Scientist: The target is an HTH merR-type domain-containing protein from Pseudomonadota: MTTLEELLRVHERLTTVHVERWVARGLLRPSADGQDWVFEPVDVARARLLADLTGDLGFDEEAVETVVDLLDQVHTLRRQLHQLGLAIGQQPTQTREAIAVALKDLRER

The starting antibody Fv, numbered sequentially along each chain, is: VH: QVQLVQSGAEVKKPGASVKVSCKASGYTFKHHQMHWVRQAPGQGLEWMGYIVAGADYTKYNEKFKGKATMTSDTSASTAYMELSSLRSDDTAVYYCARVLNPGGGGMAYWGQGTTVTVSS VL: DIVMTQSPSTLSASVGDRVTITCKASQSVLNKLAWYQQKPGKAPKLLISDAFDLQSGVPSRFSGSGSGTEFTLTISSLQPDDFATYFCQQYRRLPWTFGQGTKLEIK

Here is the predicted structure of the unmutated complex.
Amino acid sequence: MTTLEELLRVHERLTTVHVERWVARGLLRPSADGQDWVFEPVDVARARLLADLTGDLGFDEEAVETVVDLLDQVHTLRRQLHQLGLAIGQQPTQTREAIAVALKDLRER
Amino acid sequence: QVQLVQSGAEVKKPGASVKVSCKASGYTFKHHQMHWVRQAPGQGLEWMGYIVAGADYTKYNEKFKGKATMTSDTSASTAYMELSSLRSDDTAVYYCARVLNPGGGGMAYWGQGTTVTVSS
Amino acid sequence: DIVMTQSPSTLSASVGDRVTITCKASQSVLNKLAWYQQKPGKAPKLLISDAFDLQSGVPSRFSGSGSGTEFTLTISSLQPDDFATYFCQQYRRLPWTFGQGTKLEIK
Repeated sequence: MTTLEELLRVHERLTTVHVERWVARGLLRPSADGQDWVFEPVDVARARLLADLTGDLGFDEEAVETVVDLLDQVHTLRRQLHQLGLAIGQQPTQTREAIAVALKDLRER
Repeated sequence: QVQLVQSGAEVKKPGASVKVSCKASGYTFKHHQMHWVRQAPGQGLEWMGYIVAGADYTKYNEKFKGKATMTSDTSASTAYMELSSLRSDDTAVYYCARVLNPGGGGMAYWGQGTTVTVSS
Repeated sequence: DIVMTQSPSTLSASVGDRVTITCKASQSVLNKLAWYQQKPGKAPKLLISDAFDLQSGVPSRFSGSGSGTEFTLTISSLQPDDFATYFCQQYRRLPWTFGQGTKLEIK
């Protein structure tokens, strides 16, 4: 649970103006707790990335938006794979072994 | 506790303009996205765009660029949408809506709607 | 623009029925999908955000599933208060777009 004030201490290039601009554009999506914004670990990581892209790499707004969209795709795929892994782990041993054999066969092609 | 109260129904002639207001309470208005959605009679919902309260940042659905102008007044916690050069097909209910989280999400809070009727 | 297509357009059902409404996107919206309920003369009400997340105060008989391009809203045991029009909406890409709506009617 990270407040805006705490977030600004995490990276020297983060400023209130940048964070407010990114939230306005939908590039960061914190939650609200009363009057305060609350940043989860994924939001903190995204803020660091946005600071690096706009600062060190000099990306413009379109490039930053594209990178953020690609990261959302990666995150969604990772979540789907994790959920699939949990579902497989809940199956009987016979089913899990059949899946493992199938995966090994695909790799050996 | 979050409330959005919109201005009353309007009847206008073609060519006129109308300004709909949306007064917000129960949360910090500044830096939140305020969205506008329209619904023509018997039709579905159509996203028009948003403004970030207290910032000079707006995003319009391209369909409504030149038709709609969104502004806000942070001291009054009020968002505005002005429709210009009204035509009969601008007849609809216009809603303001606040997203669930700063920066986006589903539209969790809605005004009661403002009916704008454009007739000769 | 991402086109959101709902099916069916109208659904007749009885109290106690299990009903399912489908929403298809013309391209992936990841999990950036909301479901709304709208009763005549009223503003829409957010039921579900991020494809799965039930909003506070919404009965647990409502659930969402799916990801990418195909999503479903399910009502496990239909109640009299559930007869309304339902909309899906994507918020992955601007402009945000809604499905055309599904009217759920009493049989």

Colleague: All structures and binding outcomes here are computational predictions, and none comes from an assay.

Scientist: After light-chain L30H, in CDR-L1, does the binder attach better than before?

Colleague: No, it is predicted to attach less well. Leucine rests against target D72, Q73 and T76, whereas histidine keeps only Q73, adding a hydrogen bond to it. The salt bridge from light-chain D50 to target R29 also disappears. The new bond probably cannot repay those losses.

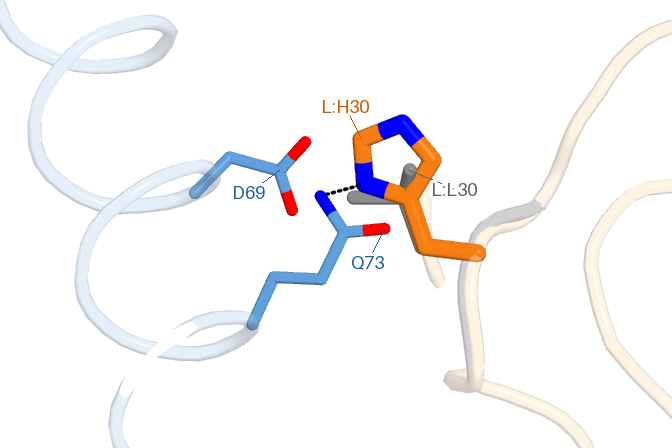
Light-chain L30H near target D69 and Q73, with the old binder laid onto the new pose, the old side chain gray, the new one orange and target residues blue. These views use one predicted model apiece and draw its polar contacts as dashes; some don't hold up in repeat predictions, and the text doesn't count them.

Scientist: Weaker or stronger: the binder with light-chain D53N?

Colleague: Much weaker, by prediction. This CDR-L2 aspartate has no steady target contact, and the asparagine design cannot be placed reliably. A negative charge is removed, but the contacts don't explain the drop.

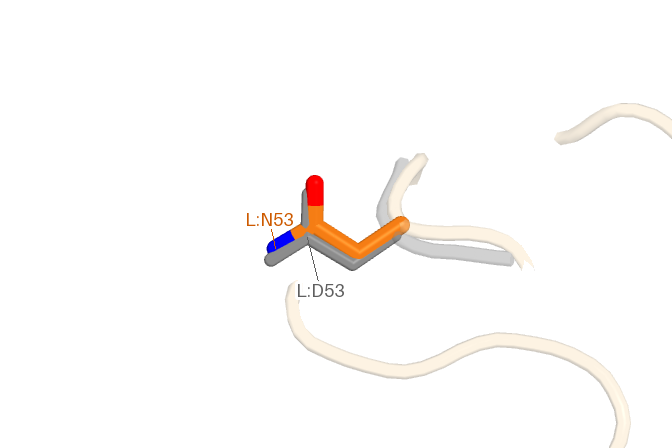
Light-chain D53N laid onto the earlier design's pose, with no target residue close enough to draw.

Scientist: Is binding preserved in the heavy-chain N101Q design?

Colleague: Yes, predicted binding is essentially preserved. The CDR-H3 asparagine lies against target R29 and P30, while the longer glutamine only grazes R29, suggesting that this packing contributes little.

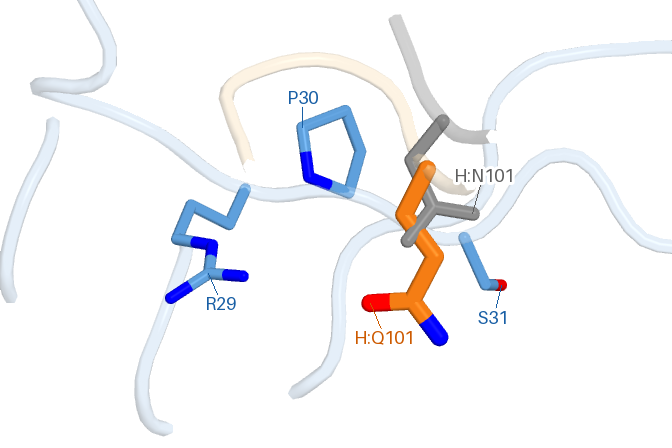
Heavy-chain N101Q beside target R29, P30 and S31.

Scientist: Does light-chain R93K make the binder attach better?

Colleague: Yes, it is predicted to attach better, and this design becomes the parent sequence. The CDR-L3 arginine forms a salt bridge with target D69. Lysine keeps the positive charge yet hardly reaches D69, so the contacts leave the gain unexplained.

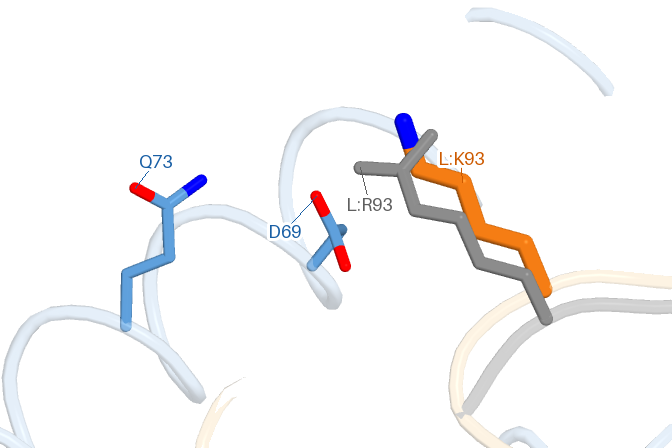
Light-chain R93K beside target D69 and Q73.

Scientist: Is the binder weaker or stronger with heavy-chain H32F added?

Colleague: Stronger in the model, so it joins the parent sequence. Both rings at this CDR-H1 position only brush target A32, and light-chain D50 loses its salt bridge to target R29. The more hydrophobic phenylalanine might settle its own loop, though no new target contact accounts for the improvement.

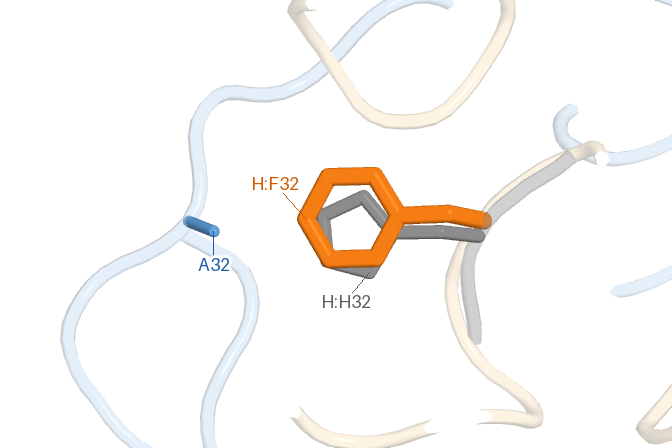
Heavy-chain H32F beside target A32.

Scientist: Does the light-chain K93Y design preserve binding?

Colleague: Yes, computed binding is essentially unchanged. Where lysine scarcely meets target D69, tyrosine leans on it and makes a hydrogen bond. Closer contact with D69 apparently earns nothing from this position, and lysine stays.

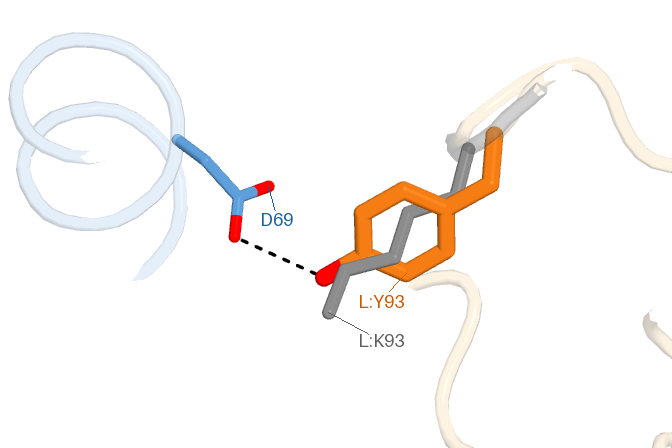
Light-chain K93Y beside target D69.

Scientist: With heavy-chain Q33M, does the binder attach better?

Colleague: No, it is predicted to attach far less well. The CDR-H1 glutamine hydrogen-bonds to the backbone of target A24. Methionine sits against A24 but has no amide to make that bond, a likely cause of the decline. Heavy-chain P102 also loses target S31 and A32, and new contacts from heavy-chain Y27 and T28 to target Q35 don't compensate.

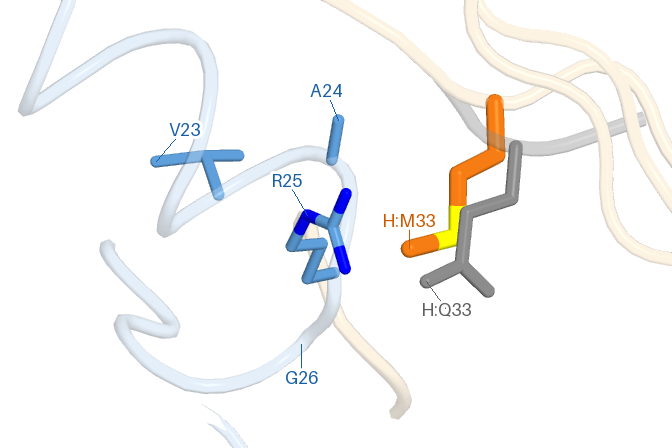
Heavy-chain Q33M with target V23, A24, R25 and G26.

Scientist: Weaker or stronger with heavy-chain G103I?

Colleague: Far weaker in the prediction. The CDR-H3 glycine skims target V23, G26, L28 and R29. Isoleucine presses against V23 and R29, the pose shifts, and heavy-chain Q33 and Y50 both lose their hydrogen bonds to the backbone of target A24. There seems to be no room for a branched side chain.

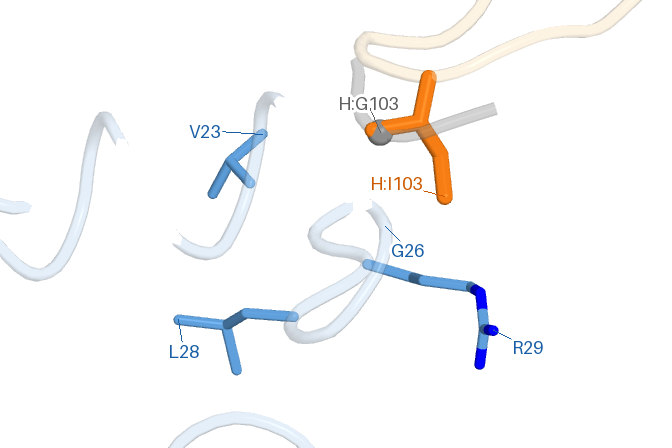
Heavy-chain G103I with target V23, G26, L28 and R29.

Scientist: Is binding preserved with heavy-chain Q33S?

Colleague: No, predicted binding is reduced. Serine is polar but presumably too short to reach the backbone of target A24, and it makes no lasting contact. Heavy-chain H31 gains a backbone hydrogen bond to target W37, and heavy-chain A55 meets target E20, without making up the difference.

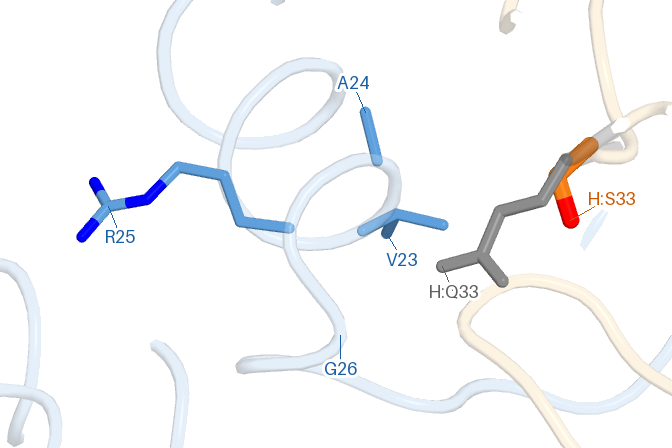
Heavy-chain Q33S with target V23, A24, R25 and G26.

Scientist: Does the binder attach better after light-chain F52Y?

Colleague: No, it is expected to attach about as before. The CDR-L2 phenylalanine lies against target R79, while tyrosine, with its extra hydroxyl, holds no steady contact. That packing looks dispensable.

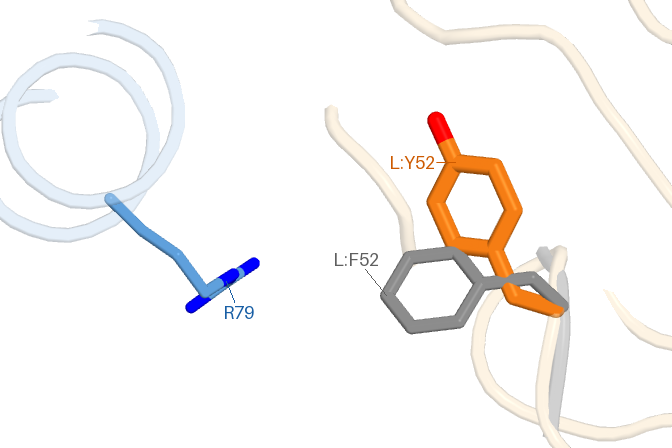
Light-chain F52Y beside target R79.

Scientist: Does heavy-chain Q33F make binding weaker or stronger?

Colleague: Much weaker, as computed. Phenylalanine is bulky and cannot replace glutamine's hydrogen bond to the backbone of target A24. No dependable pose emerges, so that explanation rests on chemistry alone.

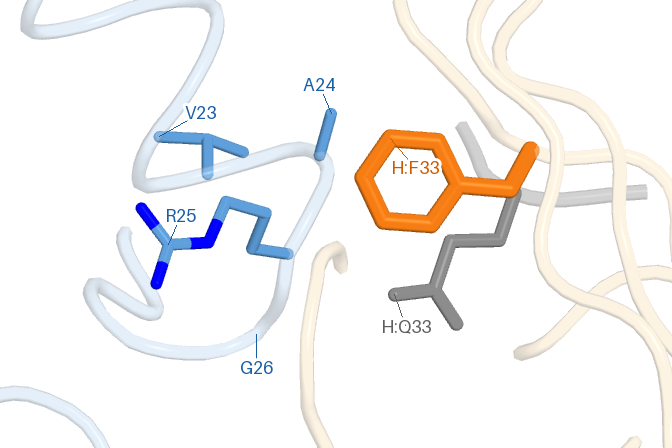
Heavy-chain Q33F laid onto the earlier design's pose, with target V23, A24, R25 and G26.

Scientist: Is binding preserved in the heavy-chain F32I design?

Colleague: No, predicted binding falls sharply. Phenylalanine's faint contact with target A32 gives way to an equally faint one with target W37. Light-chain L30 loses target T76, while heavy-chain H31 gains a hydrogen bond to target E20. These small changes hardly explain the loss. Perhaps the loop needs a flat ring, which both histidine and phenylalanine supply.

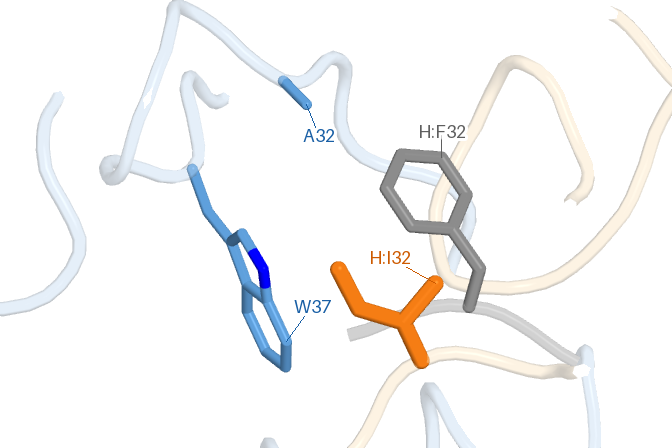
Heavy-chain F32I with target A32 and W37.

Scientist: After heavy-chain G54N, does the binder attach better?

Colleague: No, modelled binding is about as before. The CDR-H2 glycine just reaches target E20, and asparagine settles against it. This spot seems to have room for a side chain without rewarding this one, so glycine stays.

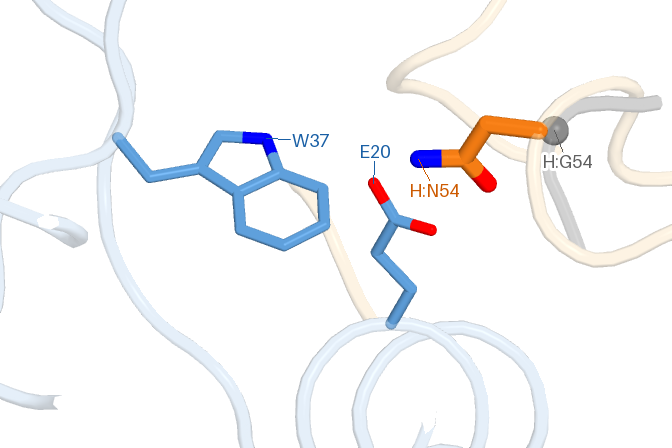
Heavy-chain G54N with target E20 and W37.

Scientist: Weaker or stronger: the design with light-chain N31E?

Colleague: Stronger, by prediction, and the mutation enters the parent sequence. The CDR-L1 asparagine only grazes target T76 and R79. Glutamate lies along T76, forms a salt bridge with R79 and hydrogen-bonds to target Q80. Its extra length and negative charge probably suit this stretch of helix. Next door, light-chain K32 gains packing and a salt bridge with target D72.

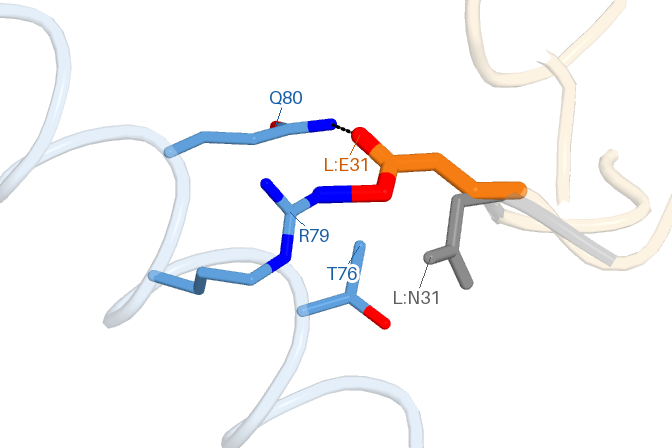
Light-chain N31E with target T76, R79 and Q80.

Scientist: Does heavy-chain Y57W preserve binding?

Colleague: Yes, it is essentially preserved in the model. Tyrosine and tryptophan at this CDR-H2 position both cover target R21, A24 and R25. Either aromatic face appears sufficient, and tyrosine stays.

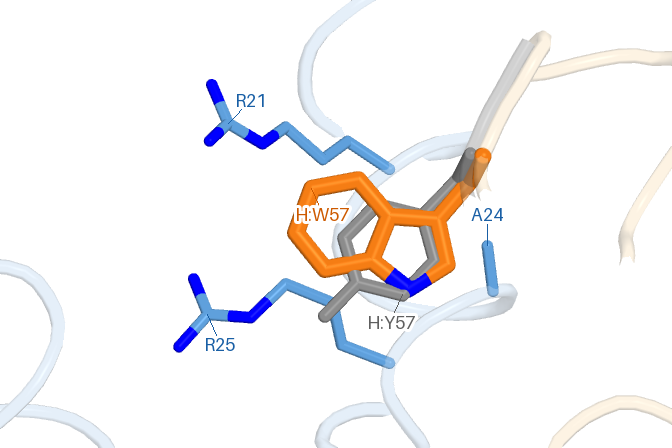
Heavy-chain Y57W with target R21, A24 and R25.

Scientist: Does the binder attach better with light-chain L30I?

Colleague: No, it is predicted to attach about as well as the parent sequence. Leucine contacts target D72 and Q73, and isoleucine contacts Q73 and T76. Both aliphatic shapes seem to fit this helix surface.

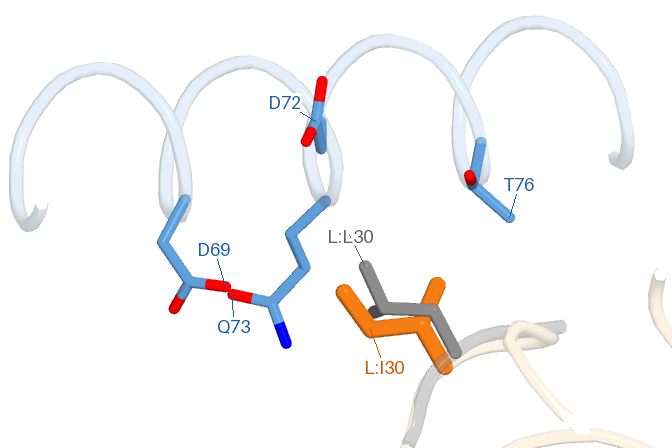
Light-chain L30I with target D69, D72, Q73 and T76.

Scientist: Which design is best overall?

Colleague: The one carrying light-chain R93K, heavy-chain H32F and light-chain N31E. It has a confidently modelled interface and is predicted to bind far better than the start: VH: QVQLVQSGAEVKKPGASVKVSCKASGYTFKHFQMHWVRQAPGQGLEWMGYIVAGADYTKYNEKFKGKATMTSDTSASTAYMELSSLRSDDTAVYYCARVLNPGGGGMAYWGQGTTVTVSS VL: DIVMTQSPSTLSASVGDRVTITCKASQSVLEKLAWYQQKPGKAPKLLISDAFDLQSGVPSRFSGSGSGTEFTLTISSLQPDDFATYFCQQYRKLPWTFGQGTKLEIK

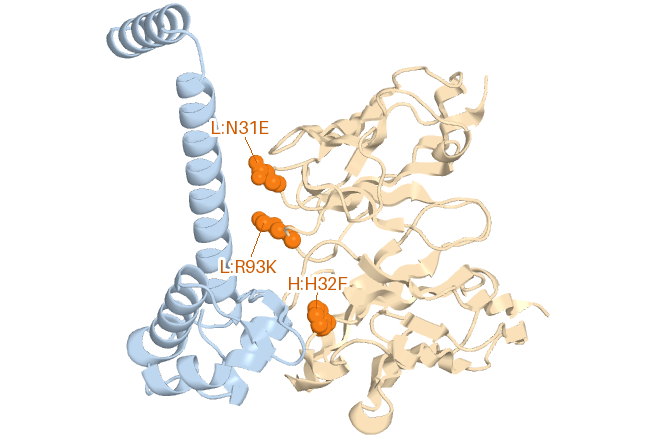
The whole final complex, with the target pale blue, the binder pale orange and side chains that differ from the start as orange spheres.

Scientist: What does this target want from a binder?

Colleague: The predictions favor a close fit around target A24, with heavy-chain Q33 and Y50 hydrogen-bonding to its backbone, heavy-chain V52 against it and an aromatic residue at heavy-chain 57. Heavy-chain P102 covers target P30, S31, A32 and W37. Of the residues tried, glycine is preferred at heavy-chain 103 and phenylalanine at heavy-chain 32.

Along the target's helical surface from D69 to Q80, they favor complementary charges: light-chain E31 opposite R79, light-chain K32 opposite D72 and light-chain R92 opposite D69. Leucine or isoleucine suits light-chain 30, and lysine or tyrosine suits light-chain 93.

They argue against methionine, serine or phenylalanine at heavy-chain 33, isoleucine at heavy-chain 32 or 103, histidine at light-chain 30 and asparagine in place of light-chain D53, even though that aspartate makes no steady contact with the target.